# Fitting a nanobody to an OmpH family outer membrane protein

Target, an OmpH family outer membrane protein: MRTRLWLALFAAAPLLATGCARHHSQIAVVNVASLEQSWPKFQNYANQLQANFVAIRDSKLKPDEKRRQFAQLSQQSLRWQNEVSNDVRGAVQNIASQRNYQIVVTRQGVAFGGEDITDDVKAALKIPLTSPSPGSTK

Starting binder, a nanobody: QVQLVESGGGLVQPGGRLRLSCAASGFTRSLRFVQWYRQSPGTERELVAAILTDYNVTDYGDSVKGRFTISRDNAKTTVYLEMNSLKPEDTATYYCSAMVGEDQYWGRGTQVTVSS

Folding the sequences together gives this model.
Amino acid sequence: MRTRLWLALFAAAPLLATGCARHHSQIAVVNVASLEQSWPKFQNYANQLQANFVAIRDSKLKPDEKRRQFAQLSQQSLRWQNEVSNDVRGAVQNIASQRNYQIVVTRQGVAFGGEDITDDVKAALKIPLTSPSPGSTK
Amino acid sequence: QVQLVESGGGLVQPGGRLRLSCAASGFTRSLRFVQWYRQSPGTERELVAAILTDYNVTDYGDSVKGRFTISRDNAKTTVYLEMNSLKPEDTATYYCSAMVGEDQYWGRGTQVTVSS
């Protein structure tokens, strides 16, 4: 019987090479259309604007008063758009600070690359990952 | 300041389709409230479709519901009118209108002719 084992080597554990490790990007991407589609607040504002539009259109108001009411509705639309845009910006800024992203862009402007943080933004804003359906509770 | 330019009109056979475009130029890059009107000779101008671009709130005249679709690009610099299943009675000059505050602006119009 000849067996000699000579190996007592301190192997430094290699730091974290997995065969499927993702390249970490300094750029993140947000799909704004996906946020809006699932966002109850956004959908509620859209529904109110639609109802008010129809009410003005079908009213017996004089043409000048209809034009003023449509101008007011357009300004309300802008104020609500600014509110929801600020909500998204706040969530994105917090995520970027926590994860060291240098730039966050919308999906529209990205041909390739970036880390998609859309679901993280949804979580931060309490937006469901799936749209509410008719007959769903709560 | 706001200049509206319509394009995409033309001659088409019944049952055909066209897409009209309305683009803003000059100092304003974003369109918020846009309407399409049409007028045939000897008639009053008729509302065809309207959009509030920030929320994609849309409305249509009864004669075009289900055949026409108003939309906009993501930058809100162009508004479209997709016209399907075109009929001879859709023949008209089509005008784009936009509101900026209480001021209403008009394009020059584009001709649509539906004829065999």

The site is mostly helical, with hydrophobic target residues such as Phe42, Leu49, Phe53, Phe70 and Trp80 among polar and charged ones. All three of the binder's variable loops (CDR1, CDR2 and CDR3) reach it. Numbering runs sequentially along each chain, not by an antibody scheme.

All structures and binding outcomes here are computed, not measured. Each variant is built from and compared with the reference, the best design so far.

## CDR2 beside the target's Trp80

Problem: Binder Tyr55 lies against target Phe42, Tyr45, Ala46, Leu49, Trp80 and Gln81, and hydrogen-bonds to the backbone of the last two. True or false: Y55N is predicted to bind less tightly than the reference.

Solution: True, far less tightly, so Tyr55 stays. The variant cannot be placed reliably on the target. Asparagine is probably too small and polar to replace the ring.

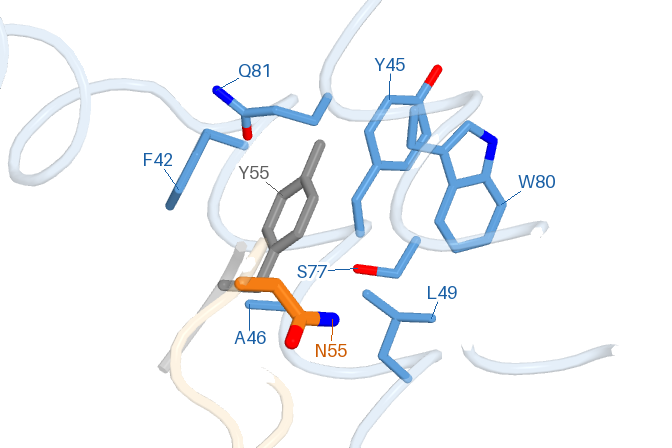
Y55N laid onto the reference pose near target Phe42, Tyr45 and Trp80, with the old side chain gray, the new one orange and target residues blue. Only one of the repeated predictions is pictured each time, with dashes for its possible hydrogen bonds; the discussion ignores those that don't recur across predictions.

Problem: Y55S puts serine in place of the same ring. Does it leave predicted binding unchanged?

Solution: No, predicted binding drops sharply, and the change is discarded. The pose is again uncertain. A hydroxyl alone seems unable to stand in for tyrosine's broad surface.

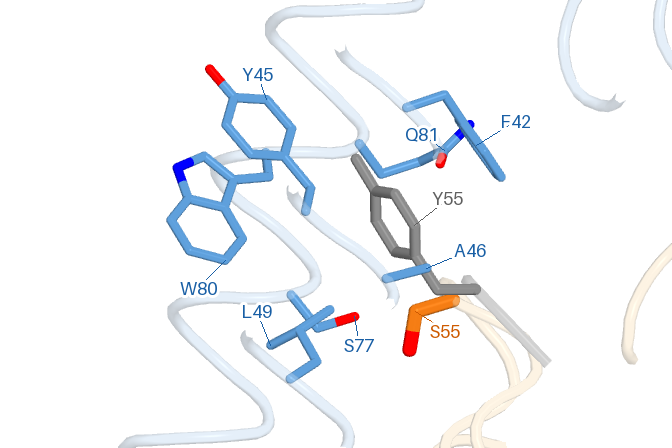
Y55S laid onto the reference pose near target Phe42, Leu49 and Trp80.

## CDR1, CDR3 and their neighbours

Problem: Binder Phe33 touches target Phe53 and Phe70, binder Thr58 makes a backbone hydrogen bond with target Gln50, and binder Glu102 meets target Arg68. Does F33E/T58Y/E102G make the modelled binder stickier?

Solution: No, it is predicted to be much less sticky, and none of the changes is kept. No dependable pose emerges. A charge against two phenylalanines is a plausible cause, but the three effects cannot be separated.

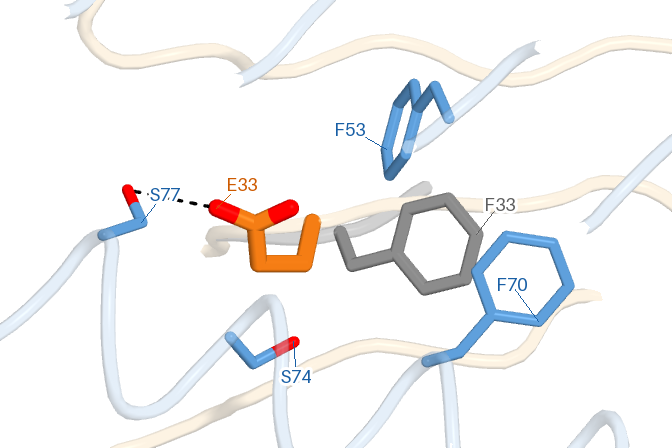
F33E beside target Phe53, Phe70, Ser74 and Ser77.

Problem: F33T alone replaces the binder ring that meets target Phe53 and Phe70. How would you rate it?

Solution: Most likely very harmful to predicted binding, so Phe33 stays. The binder's placement becomes doubtful. Short, partly polar threonine probably cannot cover this hydrophobic patch.

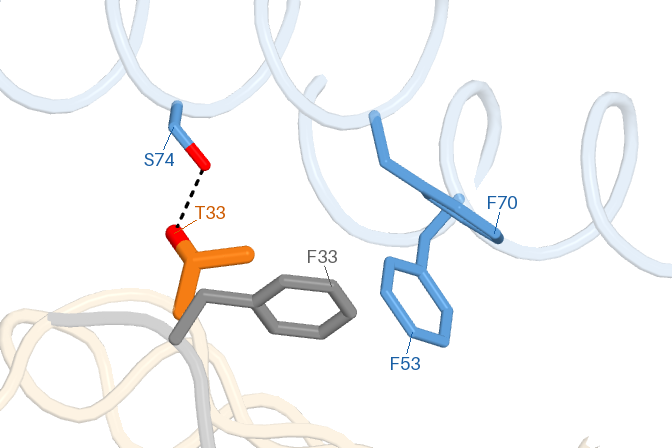
F33T beside target Phe53, Phe70 and Ser74.

Problem: E102W replaces the CDR3 glutamate resting against target Arg68. What is your verdict: a help, a hindrance or neither?

Solution: A large predicted hindrance, so the starting design remains the reference. There is no trustworthy pose to inspect. Tryptophan may be too bulky here, or a negative charge may be useful near the arginine.

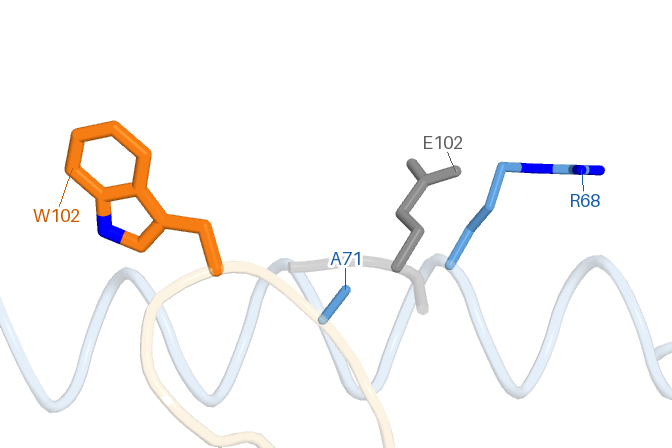
E102W laid onto the reference pose near target Arg68 and Ala71.

## Along the target helix from Ser74 to Gln81

Problem: Binder Asp54, in CDR2, touches target Gln81. True or false: D54L is predicted to bind less tightly than the reference.

Solution: False; it is predicted to bind more tightly and becomes the reference. Leu54 settles against target Ser77 and Leu78. Binder Tyr55 also reaches Ser77, while binder Arg32 eases away from Leu78. Shedding a charge beside this partly hydrophobic surface may explain the gain.

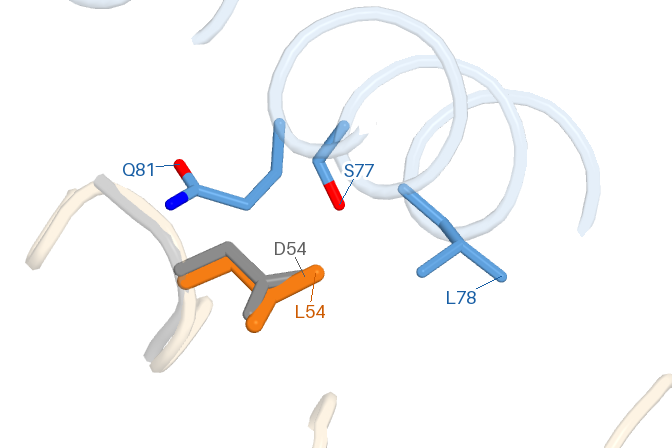
D54L beside target Ser77, Leu78 and Gln81.

Problem: Binder Leu54 now meets target Ser77 and Leu78, binder Thr58 bonds to target Gln50, and binder Gly101 grazes target Ala71. Does L54Y/T58S/G101E leave predicted binding unchanged?

Solution: Yes, the prediction is about the same, and the reference stands. Tyr54 contacts target Phe42 and Gln81 instead, Ser58 keeps the backbone hydrogen bond, and Glu101 only brushes target Ala71 and Gln75. The changes may each matter little, or they may cancel.

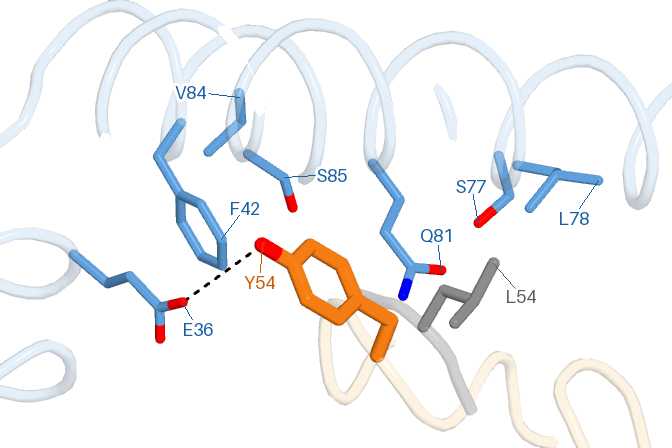
L54Y among target Phe42, Ser77, Leu78 and Gln81.

Problem: Binder Arg32, in CDR1, lightly touches target Ser74, Gln75 and Leu78. Does R32G make the modelled binder stickier?

Solution: No, it is predicted to be less sticky and is set aside. Gly32 grazes only Ser74. Binder Val57 gains target Ala46, while binder Leu52 loses target Phe53. These shifts offer no clear explanation; glycine may loosen the loop in this particular design.

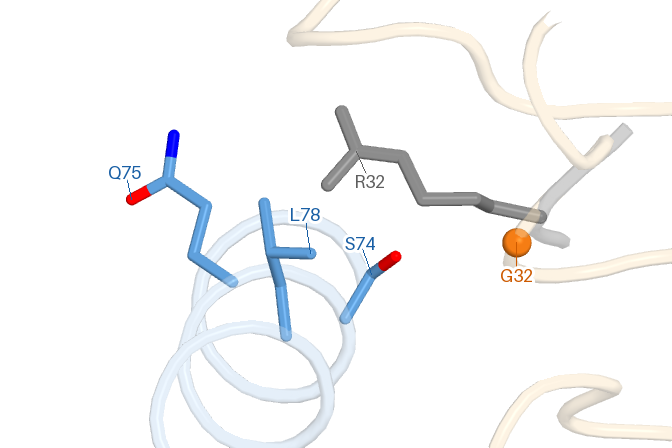
R32G beside target Ser74, Gln75 and Leu78.

Problem: Binder Tyr55 still nestles among target Phe42, Tyr45 and their neighbours, bonding to the backbone of target Trp80 and Gln81. How would you rate Y55F, which removes only its hydroxyl?

Solution: Most likely neutral for predicted binding, so Tyr55 stays. Phe55 touches the same target residues without the hydrogen bonds. Together with the asparagine and serine results, this suggests that the ring does most of the work.

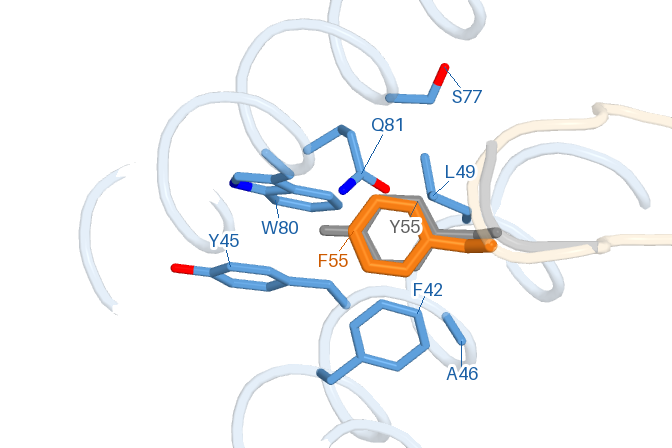
Y55F among target Phe42, Tyr45, Trp80 and Gln81.

## Around the target's Phe53

Problem: Binder Leu31, in CDR1, has no lasting contact with the target. Is L31I a help, a hindrance or neither?

Solution: A predicted hindrance, so Leu31 stays. Ile31 makes no lasting contact either, but binder Leu52 trades target Phe53 and Leu73 for Leu49 and Ser77. Branching nearer the backbone may disturb how the binder's loops fit together.

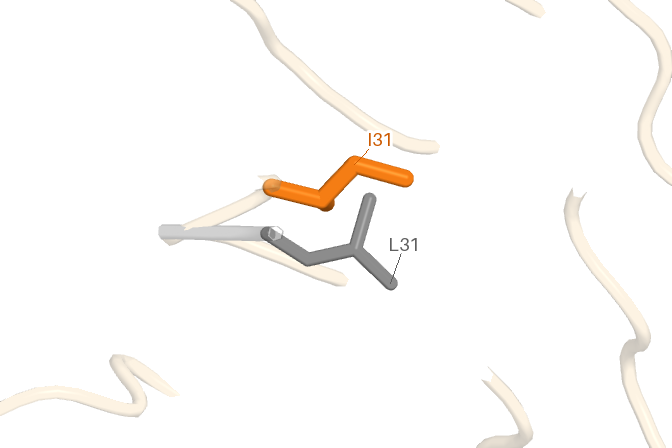
L31I, with no target residue close enough to draw.

Problem: Binder Leu52 meets target Phe53, Leu73 and Ser74, binder Leu54 meets target Ser77 and Leu78, and binder Thr58 bonds to target Gln50. True or false: L52V/L54R/T58V is predicted to bind less tightly than the reference.

Solution: True, by a wide margin, and all three changes are dropped. The complex has no reliable arrangement. Shorter reach at position 52 or renewed charge at 54 could contribute, but neither is tested alone.

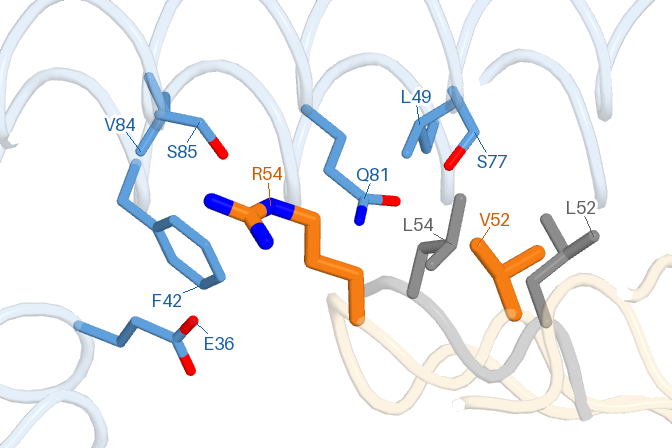
L54R and L52V near target Phe42, Leu49, Ser77 and Gln81.

Problem: Binder Ala50, in CDR2, sits against target Phe53. Does A50L leave predicted binding unchanged?

Solution: No, predicted binding falls steeply, so Ala50 stays. Leu50 still touches Phe53, but binder Leu52, Asn74 and Met99 lose target Phe53, Gln108 and Arg67, respectively. Despite some added CDR1 contacts, the larger side chain probably crowds a close fit and shifts the binder.

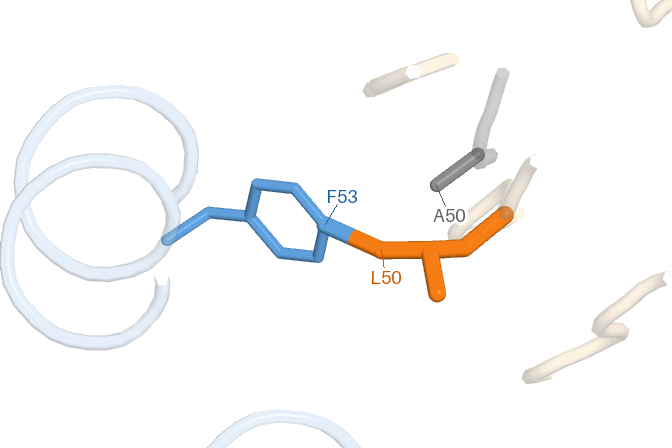
A50L beside target Phe53.

Problem: Binder Arg32 skims target Ser74, Gln75 and Leu78. Binder Leu52 touches target Phe53, Leu73 and Ser74, and binder Leu54 touches target Ser77 and Leu78. Does R32G/L52F/L54N make the modelled binder stickier?

Solution: Yes, it is predicted to be stickier, and all three changes enter the reference. Phe52 spans target Leu49, Phe53, Leu73 and Ser77, Asn54 meets target Gln81, and Gly32 has no stable contact. Binder Met99 gains target Phe70, though binder Tyr55 loses target Ser77 and Trp80.

The larger ring may bridge the hydrophobic surface better, while position 54 remains uncharged. Still, no single change can take the credit. R32G, unfavorable alone, may be tolerated here or simply outweighed.

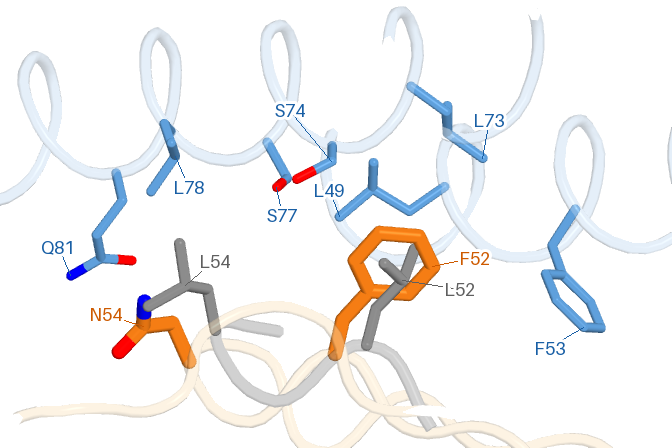
L52F and L54N among target Leu49, Phe53, Leu73, Ser77 and Gln81.

Problem: Binder Asp59, in CDR2, touches target Phe53 and forms a salt bridge with target Arg57. How would you rate D59A?

Solution: Most likely neutral for predicted binding, so Asp59 stays. Ala59 keeps the Phe53 contact without the salt bridge. The charge pair may only just repay the cost of displacing water from both partners.

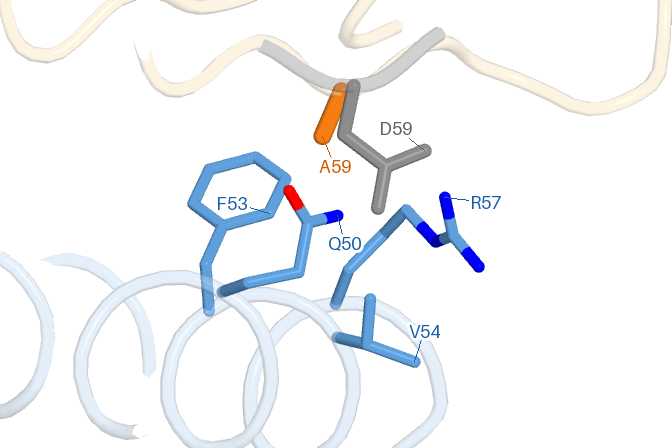
D59A beside target Gln50, Phe53, Val54 and Arg57.

Problem: Binder Phe33 now lies against target Phe53, Phe70 and Ser74. What is your verdict on F33L: a help, a hindrance or neither?

Solution: A predicted help, and the change is kept. Leu33 retains those partners and adds a backbone hydrogen bond with Ser74, while binder Tyr55 regains contact with target Trp80. Unlike glutamate or threonine, leucine preserves a substantial hydrophobic surface, and its smaller size than phenylalanine may allow a closer fit.

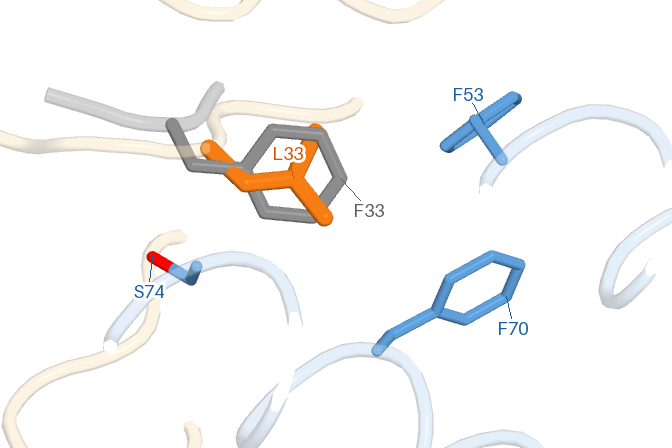
F33L beside target Phe53, Phe70 and Ser74.

## The whole interface

The best design carries R32G/F33L/L52F/D54N relative to the start and is predicted to bind far better.

Its sequence: QVQLVESGGGLVQPGGRLRLSCAASGFTRSLGLVQWYRQSPGTERELVAAIFTNYNVTDYGDSVKGRFTISRDNAKTTVYLEMNSLKPEDTATYYCSAMVGEDQYWGRGTQVTVSS

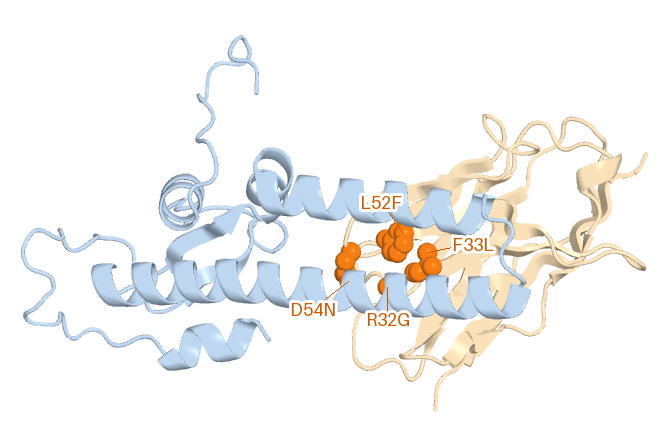
The final complex, with the target pale blue, the binder pale orange and side chains that differ from the start as orange spheres.

The predictions favor well-fitted hydrophobic side chains on two target patches. Near target Phe42, Tyr45 and Trp80, binder position 55 wants an aromatic ring, with the hydroxyl optional. Around target Phe53, they favor leucine at binder position 33, small alanine at 50 and phenylalanine at 52, though that last choice is tested only alongside other changes. An uncharged residue appears to suit binder position 54, and the salt bridge from 59 looks dispensable.

On the binder, the predictions argue against small polar residues at 55, polar ones at 33, added bulk at 50, tryptophan at 102 and isoleucine at 31. They support glycine at 32 only together with Phe52 and Asn54.